Side Chains at the Interface of a Minibinder and a DUF2004 Protein

How does a small helical protein hold a surface where greasy side chains, acidic groups and exposed backbone lie side by side? Covering the nonpolar parts is generally favorable, but each polar group that loses its water needs a new partner. That is the problem posed by a site built from strands and loops on a DUF2004 domain-containing protein from Pseudoalteromonas.

The target sequence is: MEKLLKLIDKHLEDSEVVRFLNDYSLQFEHDDDEYYISFTDIGLEIIADDDKRINTVFISSLSKGAIKEYSPIIKGVNFRSSRAEVRNVMGIPTKSGNPLADTILEPTAGYDRYDNEQYAIHFEYNSENSTISLITLMSVNDAP

Our starting minibinder, 80 residues long, is: MSKELEVEIVRELVREMGRKFPLKPSPDTIIDISVYKIEKEGLTLAEVIERMIDEAGRKMTRNSLGMIKFLKEALAEVRQ

Predicted complex (target, then binder):
């Protein structure tokens, strides 16, 4: 996880990024708008903008990423962690929400968001057991 | 702007969004909810779009981030 945070705002050709990609045998794909990696075996997606700057990392428990489910992600938090355990480790969230069903779009899960001057970390929780379903790391400059 | 025009615009907006992003619920369901909010609950088109942006902003998924950008551009056009 902390290695993934260090990728935020780095250029794709930065030596740290290149080393990371080589260690995992990853390559970016490109379409007109962005560069991306989708590494579904471990539940990892990385996105860079048209300037080749990494601005988003998605880490999912819903894919076949068993190493991610029980491995420490940030300070001992993992995909089996409850919302209370996340808050105990990460502190008071910058933004949060409870599950919301009365929606125009898809009902939304509970979430906790932690922003600092460099990045935003968003934890989305399973509605059934309040464990983490998705973690999103994003440049604070691009975060909604 | 008339209610009839706002309803026409939200129908086309949601259909276009459904062509760019996988929507859940279906575009027709989202349209029905949006039209009800405009016609029966008295929301303006801008208020409906603002609610969609808020809802999408509670998620930080690949689709939700794309939808936020799409919806913010639409909101800006509505407010001109």

All structures and effects on binding here are computational predictions, and none has been measured. We compare each mutant with the reference, the best design so far, beginning with the starting sequence. Substitutions are always in the binder.

Should we expect M60L/R62Y to leave binding intact, or change it? Change it for the better, the prediction says. In the loop before helix 4, leucine keeps methionine's backbone hydrogen bond to target T136, though it no longer reaches target R113 or M138. On helix 4, position 62 trades a salt bridge with target E45 for a hydrogen bond to target E34, and lies against target I47 as well as F58. Tyrosine plausibly suits this half greasy, half acidic patch, but we cannot credit either substitution alone. Both enter the reference.

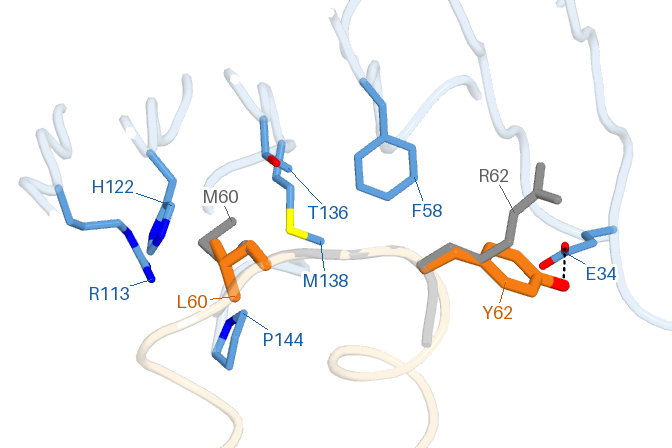
M60L/R62Y near target E34, F58, H122 and T136, with old side chains gray, new ones orange and target residues blue. Dashes in these pictures mark polar contacts in a single prediction; only those that persist from model to model count as bonds in the text.

Is binding gained or reduced with L60V/Y62V? It is predicted to be greatly reduced. V60 falls short of target P144, and V62 loses target E34 and I47, touching target E45 and F58. Short, branched valine probably cannot replace the reach and hydroxyl of tyrosine, although either substitution could be costly.

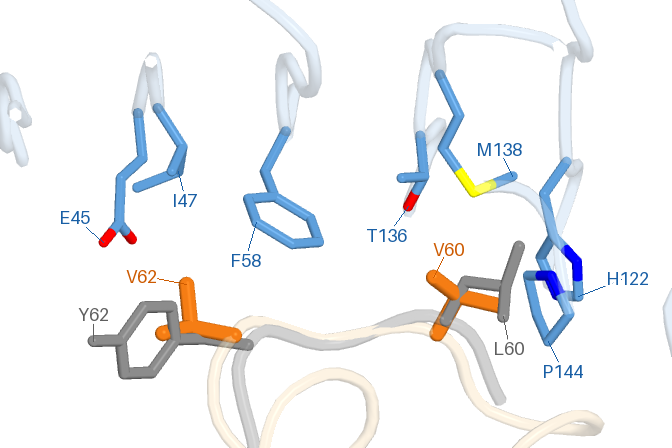
L60V/Y62V with target E45, I47, F58, H122 and T136.

Should we worry that M17V/M52F might wreck binding? Yes, binding is predicted to worsen sharply. On helix 1, valine gives up only a glancing touch of target L105, while F52 on helix 3 meets target I104 and L105 as methionine does. The contacts do not explain the drop.

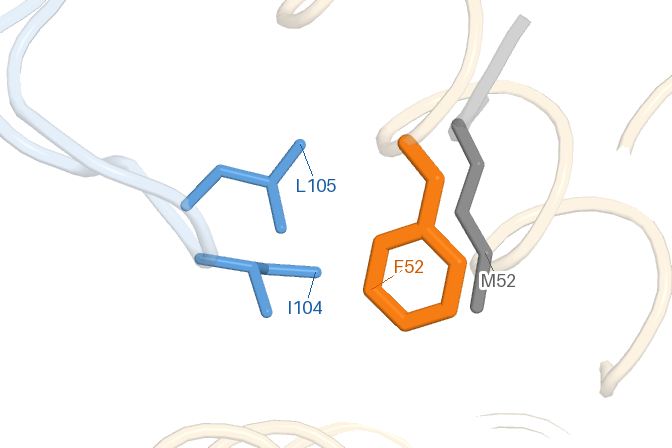
M52F beside target I104 and L105.

How does A56L/L60Q compare with the reference? It probably underperforms by a wide margin. L56 on helix 3 rests against target L105, which alanine only grazes, and Q60 keeps leucine's partners. Crowding at 56 or burial of a polar amide at 60 is conceivable, but no lost contact accounts for the result.

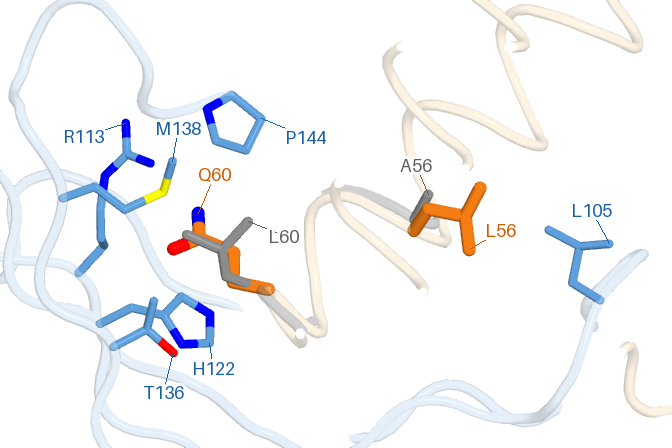
A56L/L60Q with target L105, H122, T136 and P144.

Does K24R/E55I do anything to binding at all? Yes, it greatly weakens predicted binding. Loop residue R24 retains the backbone hydrogen bond with target E106 and adds a salt bridge to it. On helix 3, however, isoleucine cannot make glutamate's hydrogen bonds to the backbone of target I104 and L105, and binder I30 and M52 also lose L105. The glutamate may be holding this target loop against the binder.

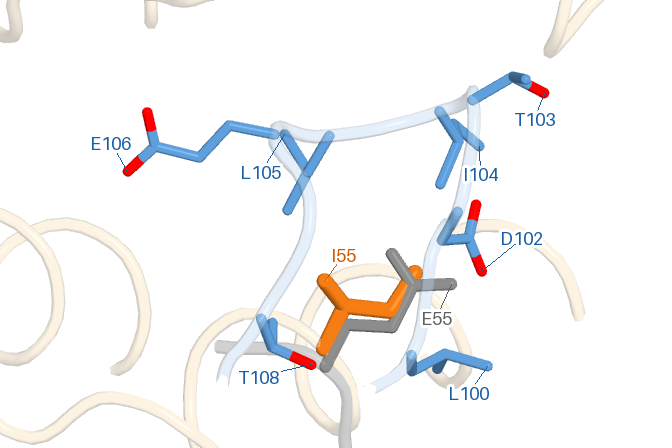
E55I with target D102, T103, I104 and L105.

Would R58Y/L65V compromise the binder's hold? Yes, the modelled hold loosens. At the end of helix 3, tyrosine keeps arginine's partners, adds target G97 and A109, and hydrogen bonds to the backbone of target N98. On helix 4, the shorter V65 loses target F58, as does binder Y62. Uncovering that ring may outweigh the additions.

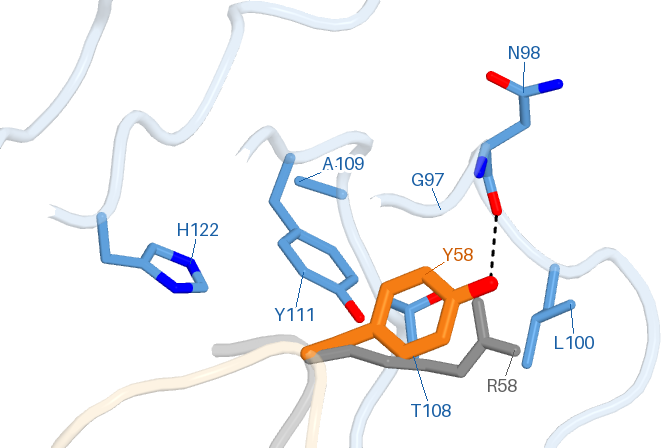
R58Y among target G97, N98, L100, T108 and Y111.

Will K59G/Y62D leave binding intact, or change it? The prediction is a large change for the worse. Glycine removes the binder loop's salt bridge with target E106 and may make that loop floppier. Aspartate loses target I47 and puts a negative charge beside target E34, where tyrosine offers a hydrogen bond. Repulsion is a likely contributor.

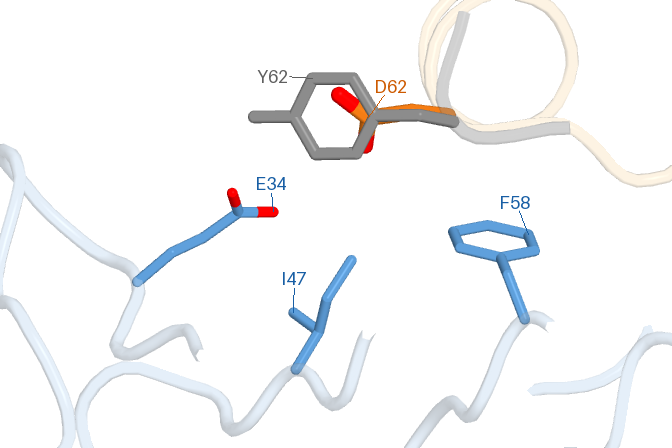
Y62D with target E34, I47 and F58.

Do we gain or lose binding with E55F/Y62R? We lose a great deal, by the computation. Arginine forms salt bridges with target D31 and E34, replacing tyrosine's hydrogen bond. But phenylalanine cannot bond to the backbone of target I104 and L105, and binder M52 parts from both. As with E55I, a nonpolar residue at 55 seems to unsettle that target loop, though removing Y62 may also matter.

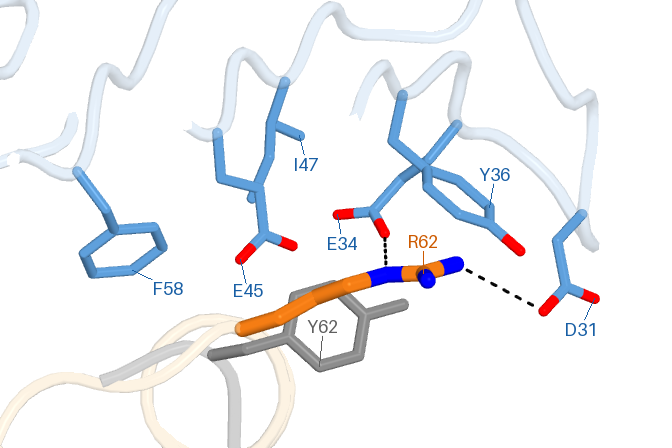
Y62R with target D31, E34, Y36 and I47.

Is there reason to fear P25Y/T61D? No, predicted binding stays about the same. Where proline touches target L105, tyrosine stretches along target I104 through P107 and hydrogen bonds to target T103. Meanwhile target E106 loses its backbone bond with binder K24 and its salt bridge with binder K59, so gains and losses may cancel. Loop position 61 only skims the target either way. We keep the reference.

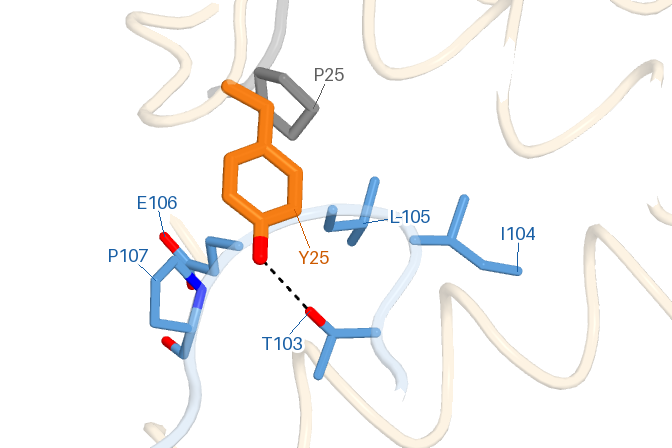
P25Y alongside target T103 through P107.

How does L60S/I68Y measure up? It probably matches the reference, which stays in place. Serine loses target P144 but keeps the backbone bond to target T136 and gains a hydrogen bond to target H122. On helix 4, Y68 contacts target P144 as isoleucine does. So position 60 can apparently be small and polar, at least in this company.

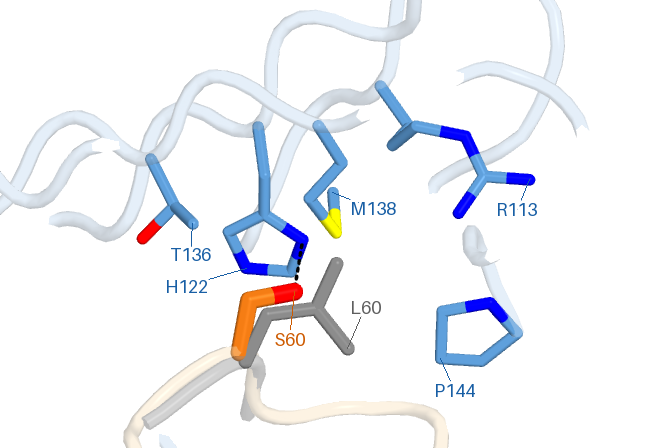
L60S with target H122, T136, M138 and P144.

Does R58F/K59S make any difference? Yes, it strengthens predicted binding. Phenylalanine keeps target L100 and Y111, spreads over target G97, N98, P107 and G110, and adds a backbone hydrogen bond to target T108. Glycines leave backbone exposed, which plausibly suits a flat ring. Serine exchanges lysine's salt bridge with target E106 for a hydrogen bond to target E124. Their contributions cannot be separated, and both join the reference.

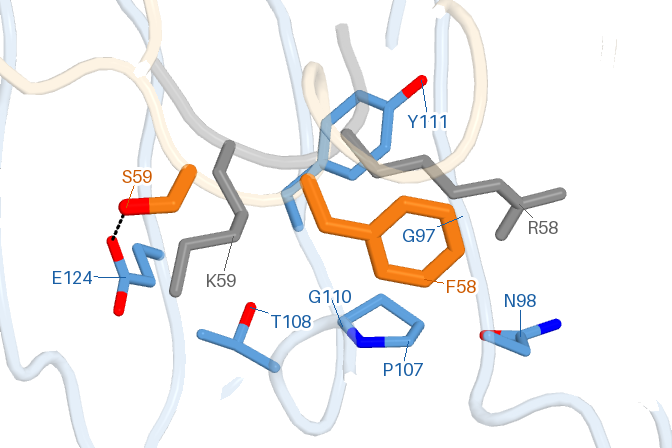
R58F/K59S with target G97, P107, G110, Y111 and E124.

Is E55Q/F58W likely to compromise the hold? Yes, a weaker hold is expected. Glutamine preserves the bonds to the backbone of target I104 and L105 but loses target P107, while tryptophan loses target G110 and the backbone bond to target T108. A neutral amide may accept hydrogen bonds less strongly, or the larger ring may fit less well.

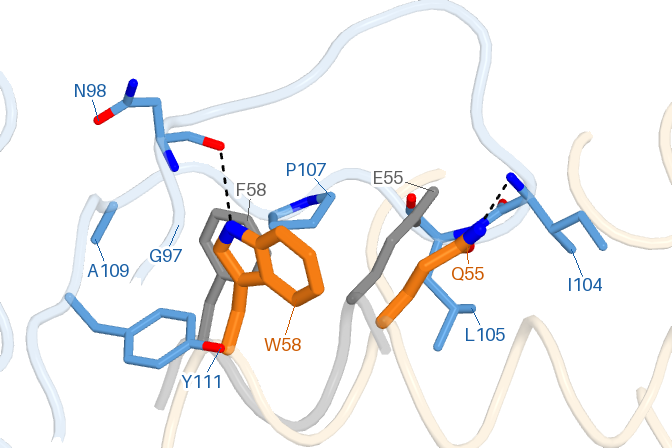
E55Q/F58W with target G97, I104, L105, P107 and Y111.

Should we expect E41R/F58L to change binding? It is predicted to leave binding about intact. On helix 2, arginine removes an acid from beside target D102 and makes no lasting contact itself. Leucine loses target L100, G110 and the T108 bond, yet adds target P99 and still covers G97, N98, P107 and Y111. Either leucine suffices or relief of repulsion offsets its cost. The reference is unchanged.

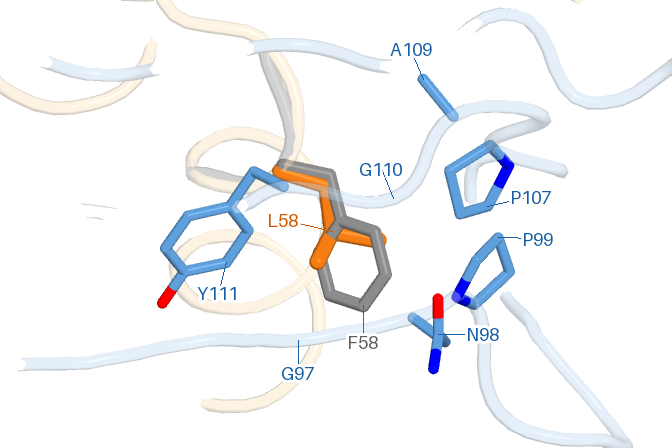
F58L with target G97, N98, P99, P107 and Y111.

Is binding gained or reduced with P25S/L60S? Greatly reduced, in the prediction. In the reference, P25 leans on target L105 and E106, and L60 on target H122, T136 and P144. The mutant cannot be placed reliably on the target, so its contacts are unknown. Since L60S is tolerated alongside I68Y, suspicion falls on P25S or on the pairing.

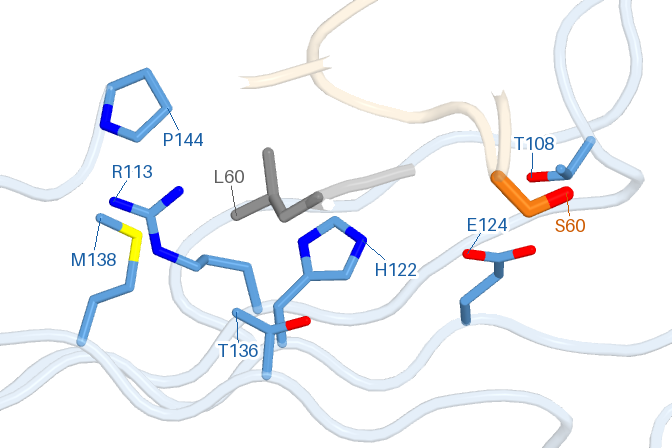
L60S, laid onto the earlier design's pose, with target H122, T136, M138 and P144.

Should K24L/F58L worry us? Yes, modelled binding falls steeply. L24 loses the backbone bond with target E106, binder P25 leaves target L105, and L58 touches only target T108 and Y111. We have seen both F58L and the loss of that bond tolerated in other mutants, so the combined loosening along the target loop may be responsible.

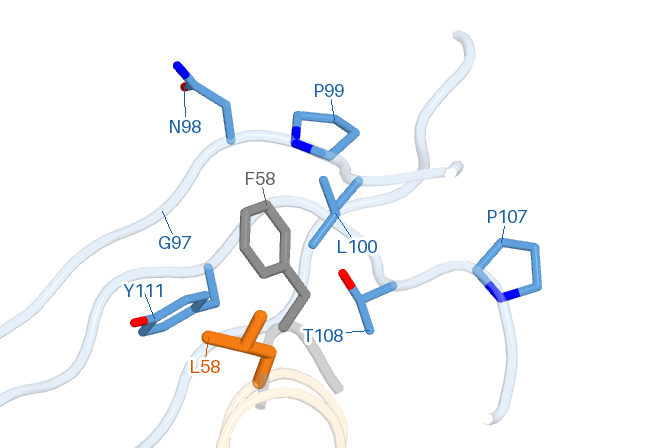
F58L with target G97, L100, P107, T108 and Y111.

How does A56V/F58E fare against the reference? It probably falls far short. Valine, like alanine, only brushes target L105. Glutamate hydrogen bonds to target Y111 but abandons most of the surface that phenylalanine covers, along with the backbone bonds to target T108 and H122. A carboxylate is probably costly to bury here, although valine, a poor helix former, may share the blame.

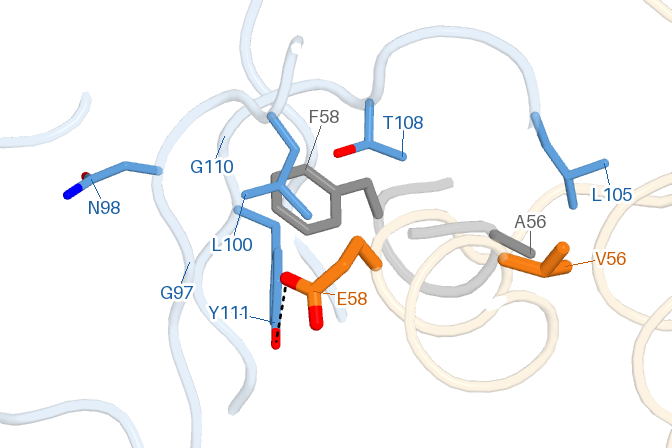
A56V/F58E with target L100, L105, T108 and Y111.

The best design overall carries M60L/R62Y and R58F/K59S, and is predicted to bind far better than the start, with a confidently modelled interface.

Its sequence is: MSKELEVEIVRELVREMGRKFPLKPSPDTIIDISVYKIEKEGLTLAEVIERMIDEAGFSLTYNSLGMIKFLKEALAEVRQ

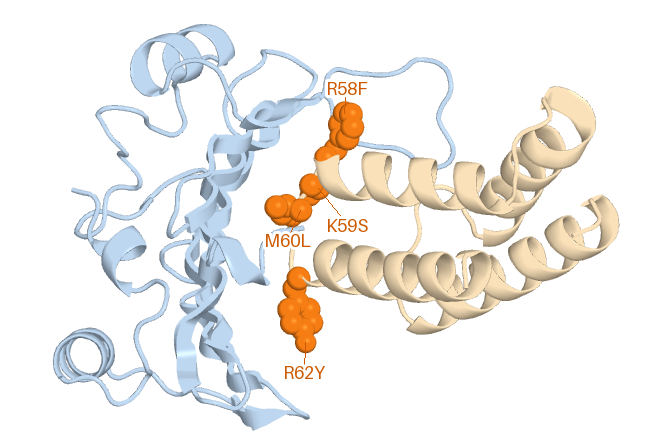
The whole final complex, with the target pale blue, the binder pale orange and the side chains of R58F/K59S/M60L/R62Y as orange spheres.

What, then, does this target want? Along its loop, the predictions favor glutamate at binder position 55, bonding to the backbone of target I104 and L105 while binder P25, I30, I33 and M52 surround those greasy side chains and binder K24 pairs with the backbone of target E106. They favor phenylalanine at 58, paired with serine at 59 facing target E124. Leucine at 58 serves only in some company.

Over the strands, they favor leucine at binder position 60 with its backbone bonded to target T136, though serine can be tolerated. They also favor tyrosine at 62, spanning target E34, I47 and F58, and leucine at 65 against that same ring.

Because substitutions come in pairs, the warnings are inferences. The predictions disfavor nonpolar residues at 55, acids at 58 or 62, short side chains at 62 or 65, and added bulk at 56. They also give no assurance that a side chain improves a design simply by touching more of the target.